# A Minibinder for the Toprim Domain of RecR

Our target is the Toprim domain of RecR from Campylobacter jejuni, a protein involved in DNA repair by recombination. The site we are looking at combines two helices with the strands and loop beside them, and it mixes hydrophobic side chains with charged ones.

Here is the target: NILCIVESPKDILTLEESQSYNGLYFVLDELNEEKLEKLKQIILKLNISELIFALTHSINSDATIFFIEDKFKGLNLTFSKIAQGIP

And here is the starting minibinder, 65 residues long: PPLSPEEARDALARVMIRRAVEFLRAQGVPASYDDLAQAYSNGEIKDLNDILHKFIEADEEAEAQ

Computed backbone of the complex, before any changes:
């Protein structure tokens, strides 16, 4: 099962228009413990095995991805990225 | 023409609800698009991420029965 993490709700519309992804979405518009706990519960309860990061290509986005990967490394997840704003 | 913030939020909610219903039906869990859309319209779902949590809570209650 796959969950796509987006930084903004508008990114969902972009992904839907491009047909890049057609599964579940999670909006991570702010890094806080409440959001991360919600994400963790979704991963566990829906048996998510892969997180796809559809975040902007910025230094802040890379730091966010690293933080999430480190926080959830014990959950046997595969981490992937979807390219946004292609070449 | 650009969507208003409210129109964009409604469109996003419909996408998230459709994907959640498709996911649950693929898992063999009965799910209704209309029930979730109504919960969203009624303000029971305030955060788009809460769509998934509402499914999780309902499924856990059913299993506990």
């Amino acid at each position: 099962n796959i969950l796509c993490i987006v930084e903004s709700p508008k990114d969902i519309l972009t992904l839907e228009e491009s047909q890049s992804y057609n599964g579940l979405y999670f909006v991570l518009d702010e890094l806080n413990e409440e959001k991360l706990e919600k994400l963790k519960q979704i991963i566990l309860k829906l048996n998510i095995s892969e997180l796809i990061f559809a975040l902007t290509h910025s230094i802040n986005s890379d730091a966010t991805i690293f933080f999430i990967e480190d926080k959830f490394k014990g959950l046997n997840l595969t981490f992937s990225k979807i390219a946004q704003g292609i070449p | 023409p650009p969507l208003s913030p409210e129109e964009a939020r409604d469109a996003l909610a419909r996408v998230m609800i459709r994907r959640a219903v498709e996911f649950l039906r693929a898992q063999g869990v009965p799910a209704s698009y209309d029930d979730l859309a109504q919960a969203y319209s009624n303000g029971e779902i305030k955060d788009l991420n809460d769509i998934l949590h509402k499914f999780i809570e309902a499924d856990e209650e059913a299993e506990a029965q």

Binder helix 1 lies against the target's Pro9, Ile12, Leu13 and Glu16, and continues past target residues 22 to 25. Binder helix 3 covers the target's Phe26 and Val27, then follows the helix bearing Lys38, Ile42, Lys45 and Leu46.

Keep in mind that all the structures and binding outcomes are computed, and none has been measured. Each variant is built on, and compared with, the best design so far, which we call the reference.

## Around target residues 9 to 25

We begin with Ala8Glu, in binder helix 1, and predicted affinity stays about the same. Alanine has no stable partner here, while glutamate rests against the target's Lys10 without forming a salt bridge. Meanwhile, binder Arg19 loses its hydrogen bond to the backbone of target Asn22. We keep the starting design.

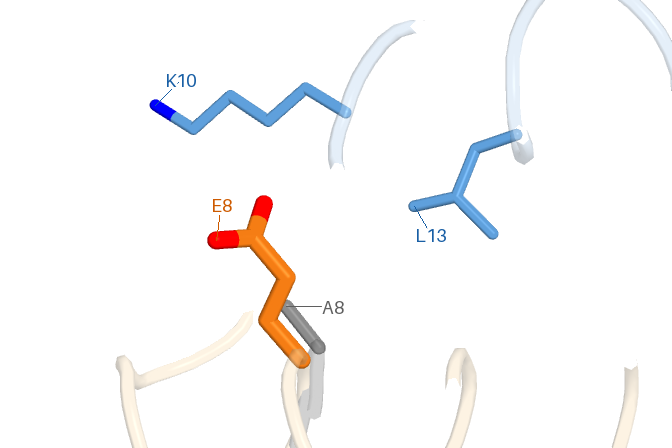
Ala8Glu beside target Lys10 and Leu13, with the old side chain in gray, the new one in orange and target residues in blue. Dashes in these pictures mark polar contacts in a single prediction; only those that persist from model to model count as bonds in the text.

Next comes Leu48Phe, in helix 3, and its predicted effect is neutral. Both side chains sit against target Pro9, so the ring finds no additional partner. Binder Asp47 loses its salt bridge to target Lys38, and binder Ile56 its contact with target Leu46. Leucine stays.

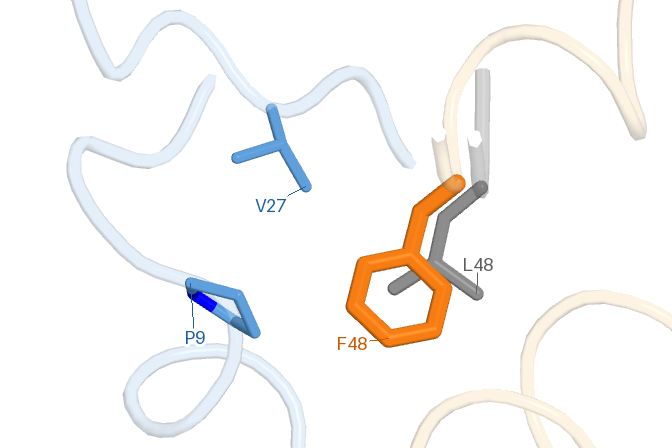
Leu48Phe with target Pro9 and Val27.

Arg19Lys + His53Leu comes out level with the reference in the prediction. In helix 1, lysine preserves the salt bridge to target Glu16 and the contact with Tyr25, and it hydrogen-bonds to Asn22. In helix 3, leucine meets target Lys38, as histidine does, and adds Ile42. The replacements seem to do much the same jobs, and neither is carried forward.

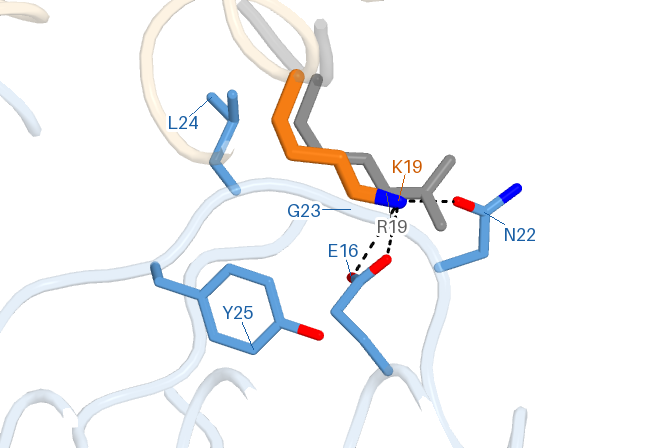
Arg19Lys among target Glu16, Asn22, Gly23, Leu24 and Tyr25.

With Leu12Val, in helix 1, predicted affinity rises. Leucine and valine touch the same target residues, Pro9, Ile12 and Leu13, so the partners alone don't explain the gain. Perhaps the shorter side chain fits more comfortably against this hydrophobic patch. This variant becomes the reference.

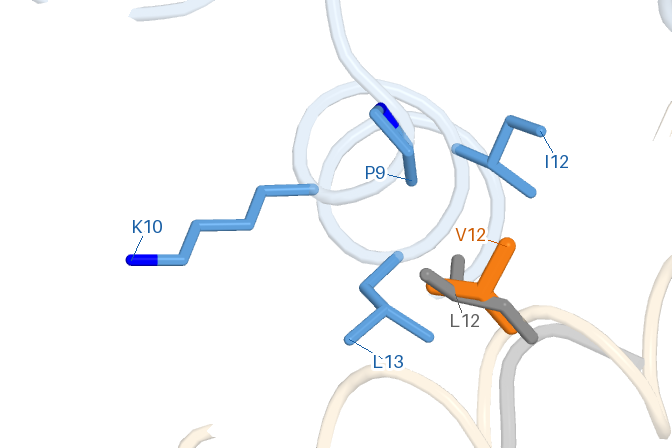
Leu12Val against target Pro9, Lys10, Ile12 and Leu13.

Arg19Ser leaves predicted affinity essentially unchanged. Arginine's salt bridge to target Glu16 disappears, but serine hydrogen-bonds to the backbone of target Gly23 and touches Leu24. Binder Val15 also picks up target Tyr25, and binder His53 picks up target Lys38. These gains may offset the loss, and we stay with arginine.

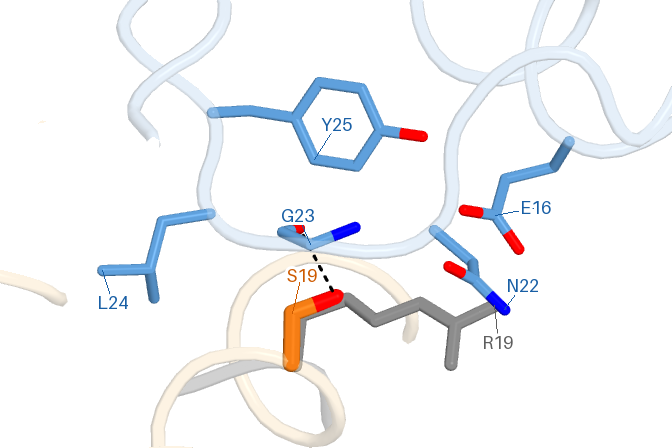
Arg19Ser with target Glu16 and the stretch from Asn22 to Tyr25.

## The two ends of the site, near target Lys10 and Leu46

Now take Ala8Glu + Phe55Val, which comes out far ahead in the prediction. Position 8 trades a faint contact with target Leu13 for packing against Lys10, whose charge complements glutamate. In helix 3, phenylalanine has no lasting target contact, whereas valine settles against target Leu46. Binder Leu52 gains target Phe26, although binder Met16 loses target Val27 and binder Asp47 loses its salt bridge to target Lys35.

Which mutation is responsible? Ala8Glu alone is neutral, but that comparison has leucine at position 12, and we never see Phe55Val alone. The credit goes to the pair, and both enter the reference.

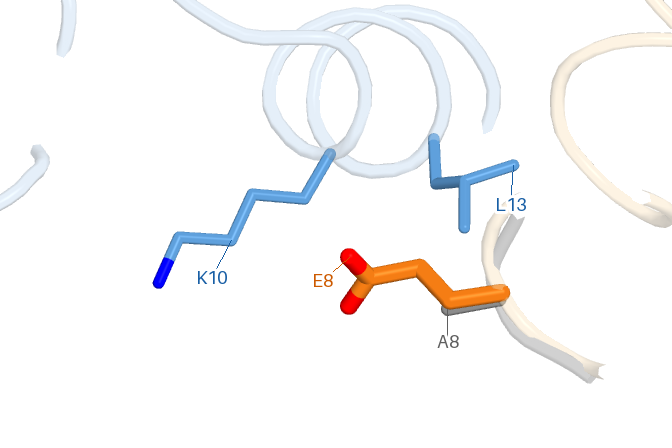
Ala8Glu, from the paired variant, beside target Lys10 and Leu13.

Phe23Gly, in helix 1, is expected to reduce affinity. The ring spans the target's Asn1, Leu24 and Leu46, while glycine only grazes Asn1. The binder's own Leu24 now reaches target Leu46, but binder Val55 loses that contact, and binder Leu52 loses target Leu24 and Phe26. Removing the ring probably loosens a shared hydrophobic cluster, so phenylalanine stays.

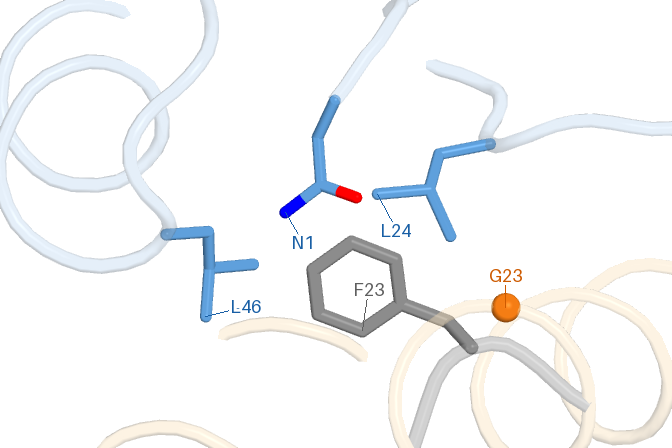
Phe23Gly with target Asn1, Leu24 and Leu46.

For Ala11Ser + Ile56Gly, the predicted effect is negative. In helix 1, serine keeps alanine's contact with target Leu13. In helix 3, isoleucine lies against target Ile42, Lys45 and Leu46, and glycine merely brushes the latter two. Lost packing and a more flexible helix are plausible causes, though we cannot separate the two mutations. Neither is kept.

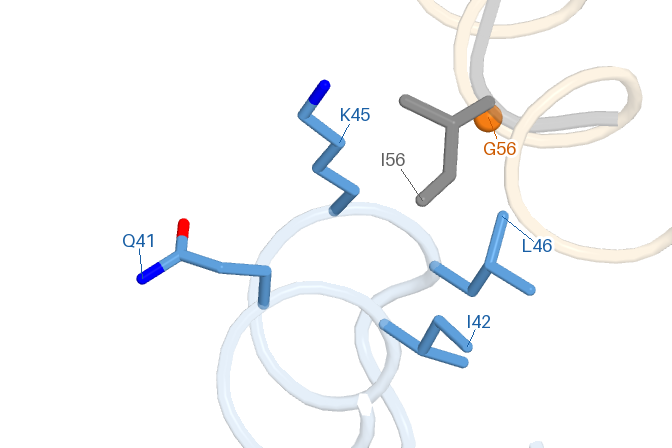
Ile56Gly facing target Gln41, Ile42, Lys45 and Leu46.

Gln27Asn makes no appreciable difference to predicted affinity. Shortening this helix 1 side chain removes only a marginal contact with target Asn1, which apparently contributes little. The reference stands.

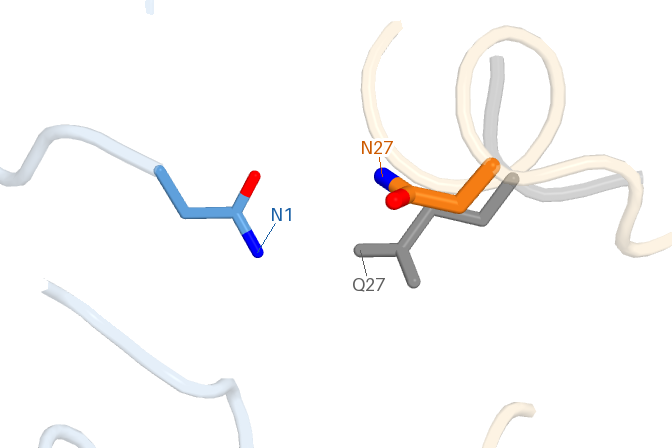
Gln27Asn near target Asn1.

## The target's Ile12 patch and neighboring strand

With Val12Leu, predicted affinity falls sharply. Valine contacts target Pro9, Ile12 and Leu13, whereas leucine now touches Lys10 in place of Ile12. Binder Ala11 also loses target Leu13. The prediction therefore prefers valine in two backgrounds, which suggests that the longer side chain hinders the close seating of helix 1. We keep valine.

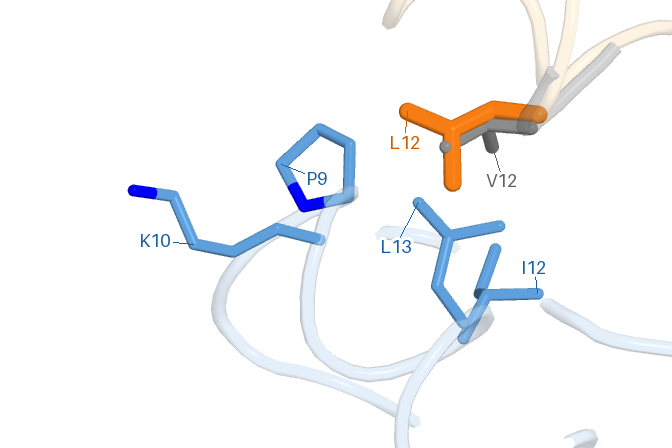
Val12Leu against target Pro9, Lys10, Ile12 and Leu13.

Asn49Tyr + Asp59Glu, both in helix 3, comes out behind in the prediction. Asparagine lies on target Phe26 and Val27 and hydrogen-bonds to the Val27 backbone, a job well suited to a small amide. Tyrosine instead meets target Lys38, Gln41 and Ile42. At position 59, glutamate gives up aspartate's light touch on target Lys45.

Other contacts shift too: binder Val12, Met16 and Leu48 lose target Ile12, Tyr25 and Pro9, respectively, while new contacts form along target residues 24 to 26. Losing the backbone anchor may reposition the binder, but neither mutation is isolated here. We leave both out.

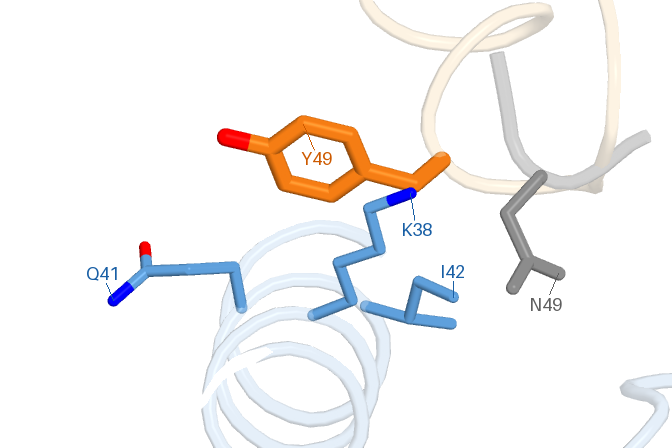
Asn49Tyr with target Lys38, Gln41 and Ile42, the old binder superimposed on the new pose.

## The periphery and the helical faces

Leu3Phe is neutral in the prediction. This position lies in the binder's opening loop, where neither side chain makes a sustained contact with the target. The reference is unchanged.

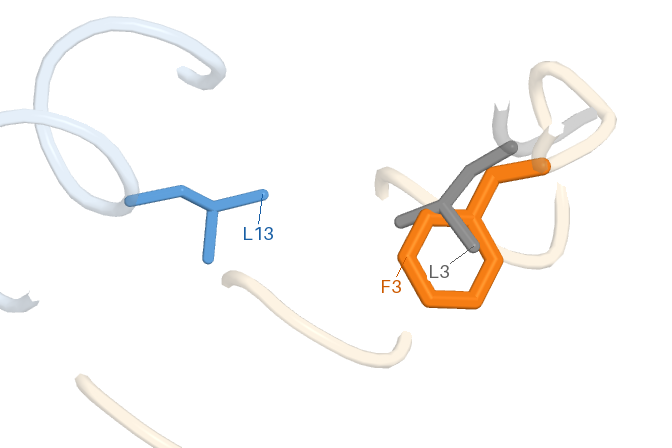
Leu3Phe shown with target Leu13.

With Asp59Ala, predicted affinity holds steady. Aspartate only skims target Lys45, and alanine has no regular partner, so the negative charge seems dispensable. We do not adopt the mutation.

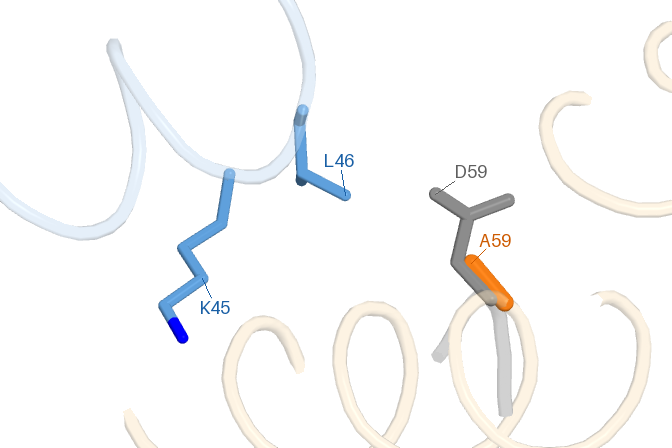
Asp59Ala near target Lys45 and Leu46.

At the same position, Asp59Val is expected to enhance affinity. A faint contact with target Lys45 gives way to a faint one with Leu46. Since alanine also removes the charge and gains nothing, valine's larger hydrophobic surface may be what helps, although so light a contact is a thin explanation. Val59 joins the reference.

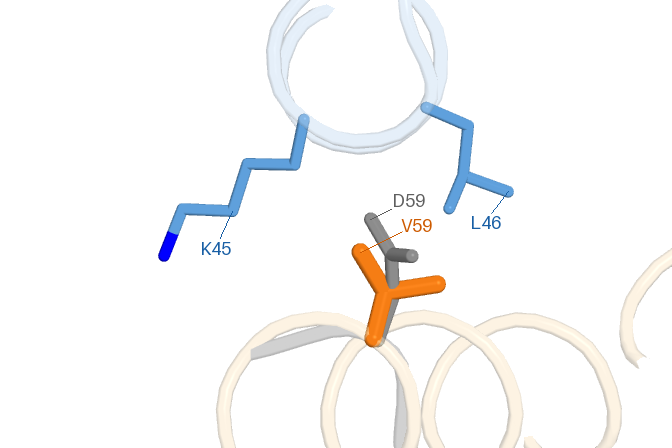
Asp59Val near target Lys45 and Leu46.

Ile56Val ties with this reference in the prediction. Valine no longer reaches target Ile42 but holds on to Lys45 and Leu46, so a smaller branched side chain appears sufficient. Isoleucine remains in place.

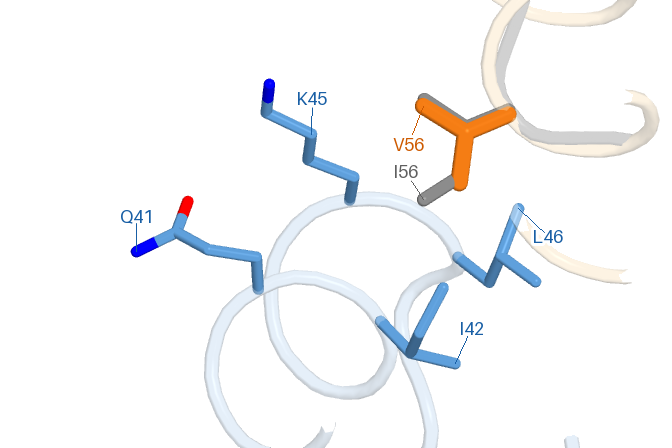
Ile56Val facing target Gln41, Ile42, Lys45 and Leu46.

Back in helix 1, Val15Ile has no clear predicted effect. Both side chains rest on target Ile12 and Glu16. The extra carbon brings no new partner, and binder Ala11 loses target Leu13. We retain valine.

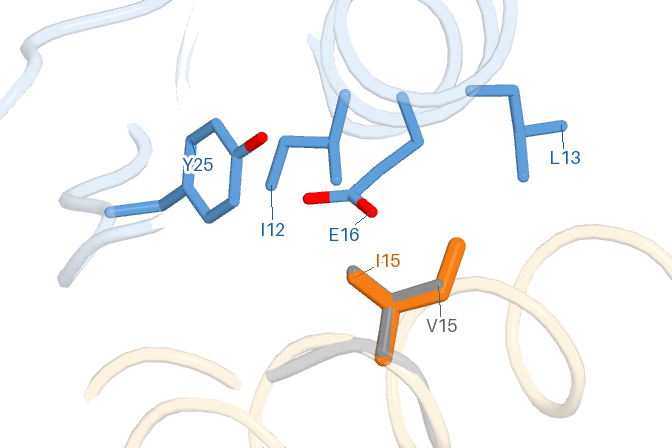
Val15Ile among target Ile12, Leu13, Glu16 and Tyr25.

## The whole interface

The best design of the series carries Ala8Glu + Leu12Val + Phe55Val + Asp59Val. It comes out far ahead of the start in the prediction, and its interface is modelled with confidence.

Here is its sequence: PPLSPEEERDAVARVMIRRAVEFLRAQGVPASYDDLAQAYSNGEIKDLNDILHKVIEAVEEAEAQ

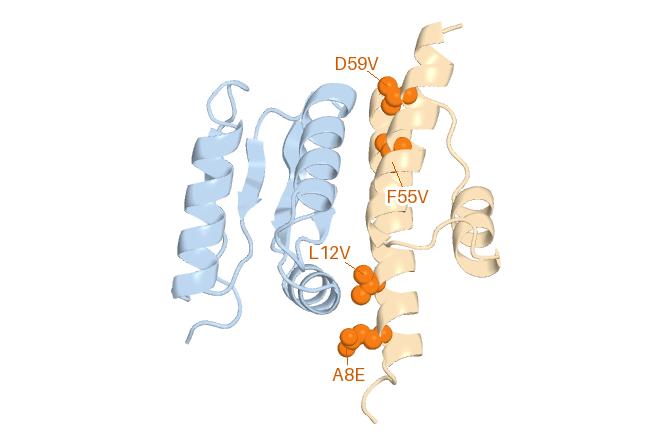
The final complex, with the target in pale blue, the binder in pale orange and the side chains that differ from the start as orange spheres.

So what does this target want? On binder helix 1, the predictions favor a compact valine at 12, against target Pro9, Ile12 and Leu13. They also favor a large hydrophobic side chain, here Phe23, spanning target Leu24 and Leu46.

On binder helix 3, they favor branched hydrophobic residues facing target Leu46: isoleucine or valine at 56, and valine at 59. Binder Val55 is supported in combination with Glu8, which sits by target Lys10. Binder Asn49 supplies a hydrogen bond to the target strand, while binder Asp47, Asp50 and Glu60 pair with target lysines, though their contribution is untested. Binder positions 3, 15, 19, 27, 48 and 53 tolerate the substitutions tried.

The predictions argue against leucine at binder position 12 and glycine at 23. With less certainty, because each comes with a second mutation, they also argue against glycine at 56 and tyrosine at 49.